Target, a bacterial NifU-like protein: MQDLTDLYQSVILDHNRRPRNRGKLPTANRVAHGENPSCGDQCTVYLRLDGDRIGDISFDGSGCAISQASASLMTLNLKGKTAPEAEAIYADVHHLVTTGKVDENNLSDLAALAGVHQFPARIKCATLGWHAALNALKGDPITATTETHKD

Starting design, a 92-residue minibinder: GHHRKAVDRFKSEAQARKFLREMLKYVREEAEADEEGKGPSDNEMIDFVAKWFEENKINESPDKVIVFFLFLPADEVLKMTEDELFEKFKNY

The predicted pose of the binder on its target:
Amino acid sequence: MQDLTDLYQSVILDHNRRPRNRGKLPTANRVAHGENPSCGDQCTVYLRLDGDRIGDISFDGSGCAISQASASLMTLNLKGKTAPEAEAIYADVHHLVTTGKVDENNLSDLAALAGVHQFPARIKCATLGWHAALNALKGDPITATTETHKD
Amino acid sequence: GHHRKAVDRFKSEAQARKFLREMLKYVREEAEADEEGKGPSDNEMIDFVAKWFEENKINESPDKVIVFFLFLPADEVLKMTEDELFEKFKNY
């Protein structure tokens, strides 16, 4: 029987090699940017909030493989969620990456991030996209025709 | 029977230490050749591990070792001795 840690490694590598939902989201009505100055990672999250739910979400940016894989996983797990649900999912992710403890019932593919706890310097990399997403949920909507103030 | 460690992908502790010595040499030589002192990229580290496993006929997935070096990229490896790297690797 294959070790669960082998499965976790393949998830990280898959999301690094084939990021889901990477790029600008033309229909986004919320955007937030995040930066980790200690490693130079940058992440922008674009989302469309349809009523109280995330209808679509994407990310873009530059950074280490861990920040990219985590942002990719984030987009799959937050699509369809409300802001409170997104906050609850992130609380579980934060617990996972700081302690390594996996709650089998709640984290599914996110459990692949458990190894981060052994590398504390990577915790900020792993959480960057999540913080940007939560900040985007808090921000004001974007309108394409009213945001062109040039000075 | 526990979670298999990265070292357990190798045929022996000696083979794992040989791998890490060669990885460290690779990282240091790349950094010395680079005008900004940068070691290999994440993709170059991935390729090194995969190629080493293939060349040494290790019948294990390289993925756990690859991901170790995504968590501990070249700029961190450059700050380490072989013994420090081995201890970190052994505990992963």

The target site is mostly helical. Gln9, Ile12 and Leu13 line one stretch, and Ala65, Ile66, Gly115, Val116, Gln118, Arg122 and the loop residue Phe119 supply much of the rest. The binder meets it chiefly through its third helix. All structures and changes in binding here are computed, not measured.

Problem: What does I66K/Y92F do to the starting binder?

Solution: It is predicted to strengthen binding and becomes the baseline. Lys66, in the third helix, lies against target Leu13 as isoleucine did. At the binder's C-terminus, Phe92 lacks the hydroxyl that bonded to target Gln9, but keeps Phe119 and adds Gln118. Binder Asn43 also gains a hydrogen bond to target Asn16. Neither substitution can be credited alone.

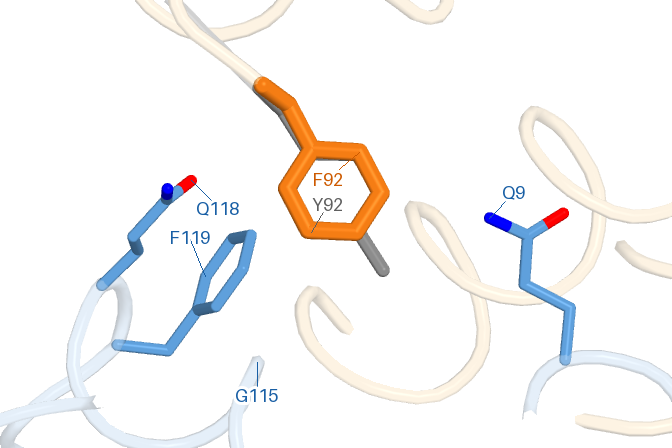
Y92F near target Gln9, Gln118 and Phe119, with the old side chain gray, the new orange and target residues blue. The close-ups each come from a single predicted structure, whose polar contacts are dashed; the text goes by what most predictions agree on, which may be fewer bonds.

Problem: How does F71L/F92Y compare with that baseline?

Solution: It ranks higher, and both substitutions carry forward. Leu71, in the third helix, gives up phenylalanine's contact with target Ile12 but still fits against Ile66, Gly115, Val116 and Phe119. Tyr92 restores the hydrogen bond to target Gln9. A smaller, flexible side chain may suit this nonpolar patch, though the restored bond could also contribute.

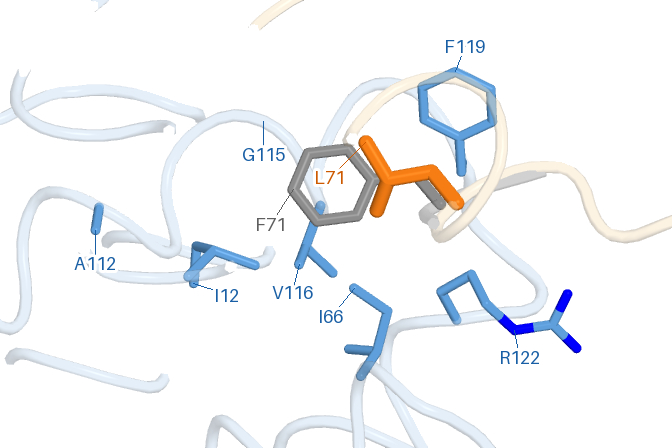
F71L amid target Ile12, Ile66, Gly115, Val116 and Phe119.

Problem: What happens with L70I/L71I?

Solution: The design falls far behind in the prediction. Ile70 adds target Ile66 to its Ala65 contact, but Ile71 loses Gly115 and Val116, and binder Lys88 leaves target Gln118 and Phe119. Isoleucine branches closer to the backbone than leucine, which may keep it from filling the patch around position 71.

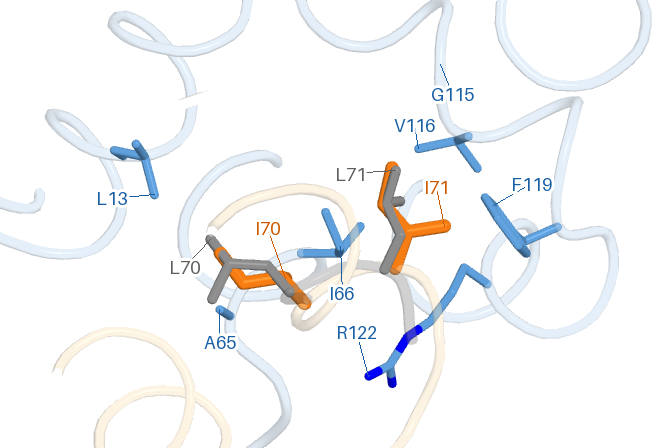
L70I/L71I beside target Ala65, Ile66, Gly115 and Val116.

Problem: And L70I/P73G?

Solution: This pair outperforms the baseline in silico and replaces it. Ile70 again touches target Ala65 and Ile66, while Gly73, just past the third helix, gives up most of proline's contact with Arg122. Binder Ile46 gains target Leu13. Glycine may let the helix end settle. Since both designs contain L70I, the previous drop probably stems from L71I.

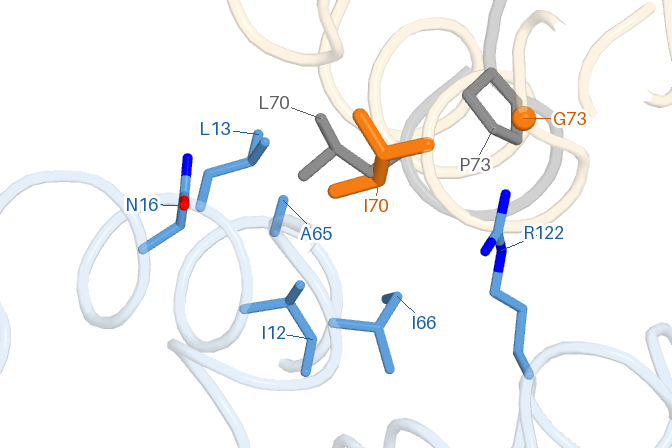
L70I/P73G with target Ala65, Ile66 and Arg122.

Problem: Does V67N/Y92I change the picture?

Solution: It ranks about level, so the baseline stays. Val67, in the third helix, rested on target Gln9, Ile12 and Leu13. Asn67 loses Ile12 but hydrogen-bonds to Gln9, including its backbone. Ile92 trades its own Gln9 bond for contact with Gln118. These gains and losses may cancel.

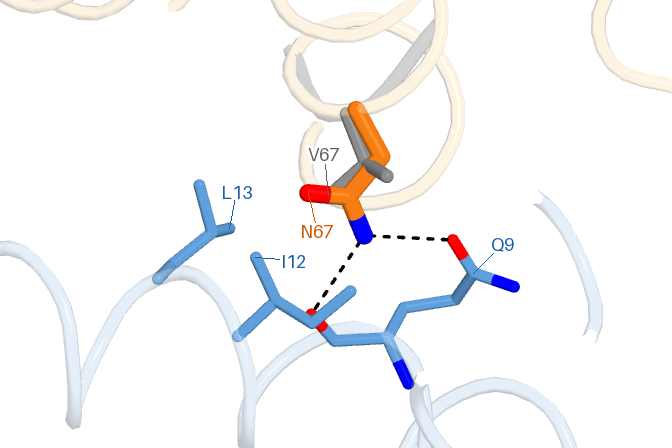
V67N facing target Gln9, Ile12 and Leu13.

Problem: How does D42P/Y92N fare?

Solution: It is predicted to weaken binding sharply. Asp42, in the second helix, hydrogen-bonded to the backbone of target Ala65; proline merely touches that residue and may strain the helix. Asn92 keeps target Phe119 but offers it less nonpolar surface, and loses the Gln9 bond. Either substitution could be responsible.

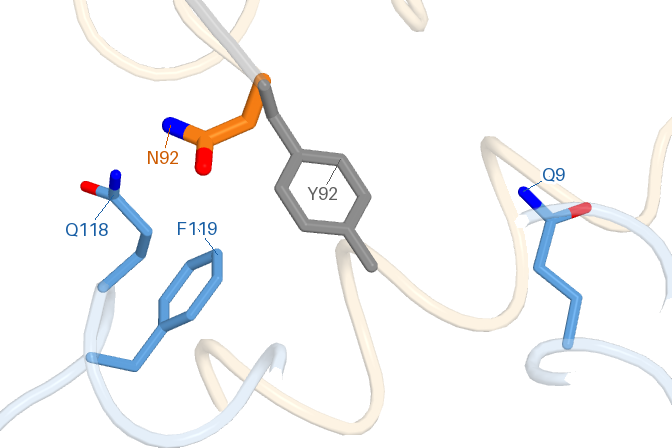
Y92N near target Gln9, Gln118 and Phe119.

Problem: What follows from D42Y/F68Y?

Solution: This design ranks far lower. Tyr42 lies against target Cys64 and Ala65 without aspartate's backbone bond, and neighboring Asn43 loses its bond to target Asn16. Tyr68, in the third helix, meets target Phe119 as phenylalanine did. Both replacements of Asp42 lose the same hydrogen bond, suggesting that it matters.

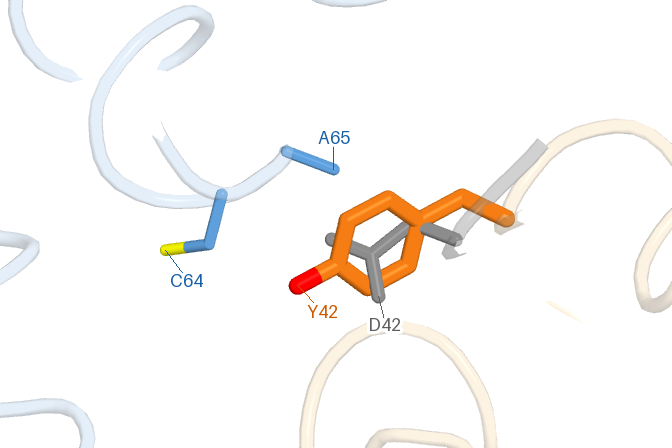
D42Y beside target Cys64 and Ala65.

Problem: Where does K64S/G73P land?

Solution: It comes out behind in the prediction. Ser64, in the third helix, still touches target Gln9, with a shorter side chain. Pro73 regains contact with target Arg122, but binder Leu72 loses its backbone hydrogen bond to that arginine. Proline's rigidity may hinder this bond, although serine's share is unresolved.

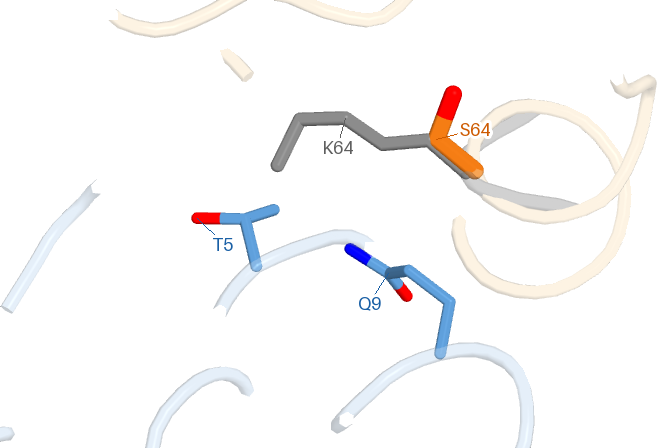
K64S next to target Thr5 and Gln9.

Problem: What is the effect of L72I/K88Q?

Solution: Predicted binding is essentially unchanged, and the baseline stands. Ile72 preserves leucine's contact with target Phe119 and backbone bond to Arg122. Gln88, in the fifth helix, loses lysine's bond to the target Gln118 backbone and only grazes Phe119. A new salt bridge from binder Asp47 to target Arg17 may compensate.

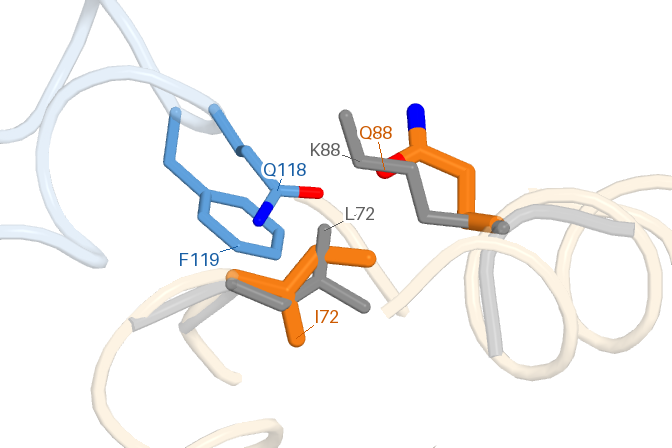
L72I/K88Q around target Gln118 and Phe119.

Problem: How does V67P/Y92L perform?

Solution: It underperforms heavily in silico. Pro67 keeps target Gln9 and Leu13 but loses Ile12, while Leu92 keeps Phe119 without bonding to Gln9. Asn67 also lost Ile12 with no net penalty, but it added hydrogen bonds. Proline adds none and lacks a backbone NH, so it may distort the main binding helix.

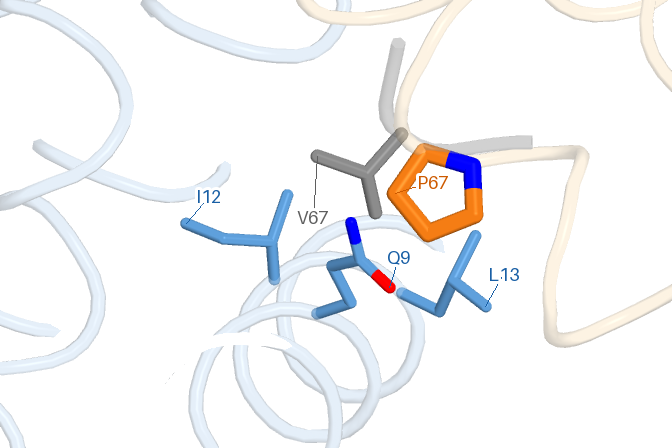
V67P opposite target Gln9, Ile12 and Leu13.

Problem: What about L71V/L72E?

Solution: A large loss of binding is predicted. Val71 keeps target Ile66 and Phe119 but, like isoleucine, misses Gly115 and Val116. Glu72 retains leucine's contacts, yet puts a charge against the ring of target Phe119. An underfilled patch and a partly buried charge are both plausible costs.

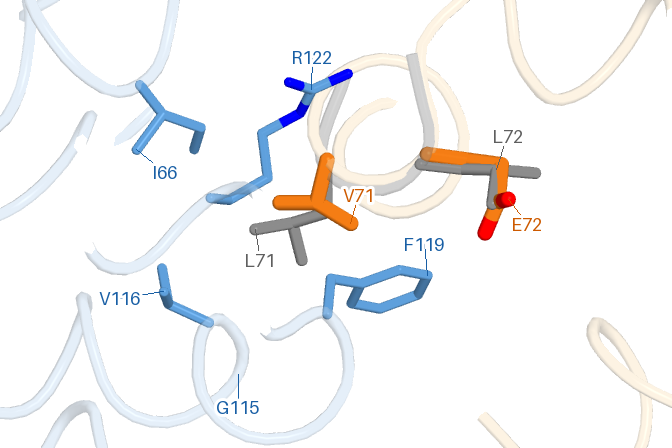
L71V/L72E with target Ile66, Gly115, Val116, Phe119 and Arg122.

Problem: How does F68Y/L72F rank?

Solution: It roughly ties the baseline and is not kept. Both new rings touch target Phe119, as their predecessors did. Position 72 loses its backbone bond to target Arg122, while binder Asp47 pairs with target Arg17. Tyr68 seems tolerable, pointing to D42Y as the likelier cause of the D42Y/F68Y drop.

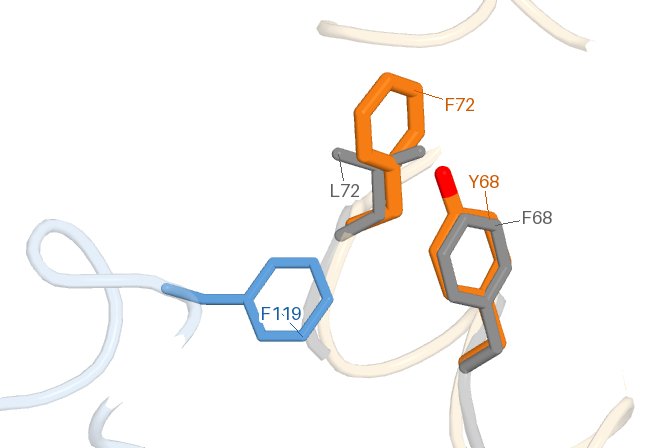
F68Y/L72F beside target Phe119.

Problem: What does R4D/D63N bring?

Solution: The prediction hardly moves, leaving the baseline in place. In the N-terminal loop, Arg4 only brushed target Asp3, and Asp4 has no lasting contact. Asn63, in the third helix, keeps target Leu13 and adds a hydrogen bond to Asp6, as does binder Ser61. Binder Arg9 loses its salt bridge to that aspartate, perhaps offsetting them.

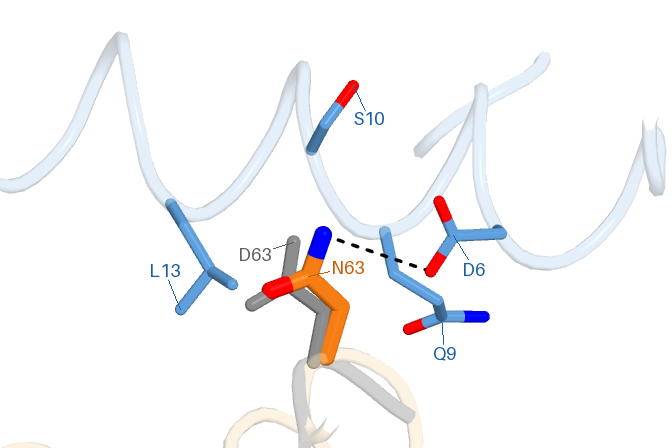
D63N near target Asp6 and Leu13.

Problem: How does L71W/L72K turn out?

Solution: It ranks far below the baseline. Trp71 keeps leucine's partners and reaches target Ile12 and Leu113 too, but may crowd the patch. Lys72 sets a charge against target Phe119 and loses the backbone bond to Arg122. Either could outweigh the added contacts.

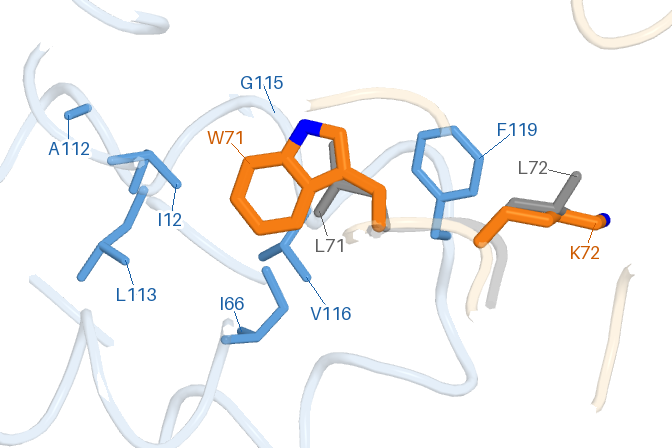
L71W/L72K among target Ile12, Ile66, Leu113, Val116 and Phe119.

Problem: What comes of E44D/K88A?

Solution: The design comes out about even in silico and is not adopted. Position 44, in the second helix, has no persistent target contact either way. Ala88 abandons target Gln118 and Phe119, suggesting, as Gln88 did, that lysine's contacts are dispensable.

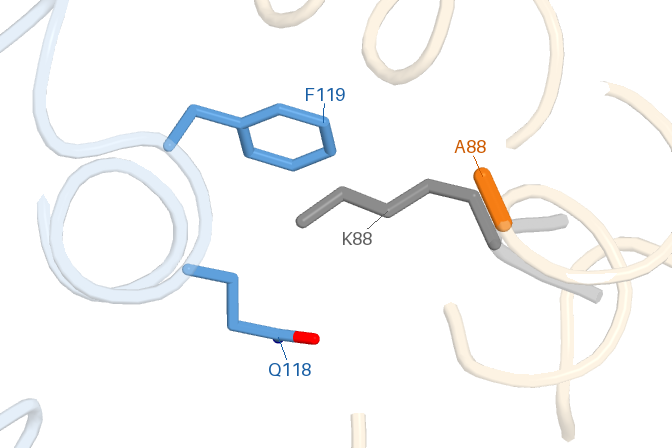
K88A near target Gln118 and Phe119.

The best design carries I66K/L70I/F71L/P73G and ranks far above the start, with a confidently predicted interface: GHHRKAVDRFKSEAQARKFLREMLKYVREEAEADEEGKGPSDNEMIDFVAKWFEENKINESPDKVKVFFILLGADEVLKMTEDELFEKFKNY

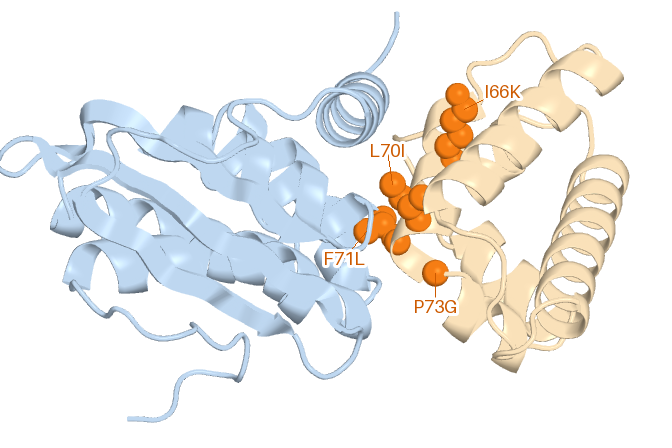
The final complex, with the target pale blue, the binder pale orange and side chains that differ from the start as orange spheres.

For this target, the predictions favor an intact third helix, with Val67 against target Gln9, Ile12 and Leu13, Ile70 against Ala65 and Ile66, and leucine at 71 filling the patch of Ile66, Gly115, Val116 and Phe119. They favor aromatic or nonpolar side chains at binder positions 68, 72 and 92 around target Phe119, a flexible glycine at 73, and Asp42 bonded to the target Ala65 backbone. Binder positions 4, 44, 63 and 88 appear permissive. Although every substitution was tried in a pair, the predictions argue against replacing Asp42, proline at 67, beta-branched residues or tryptophan at 71, and either charge at 72.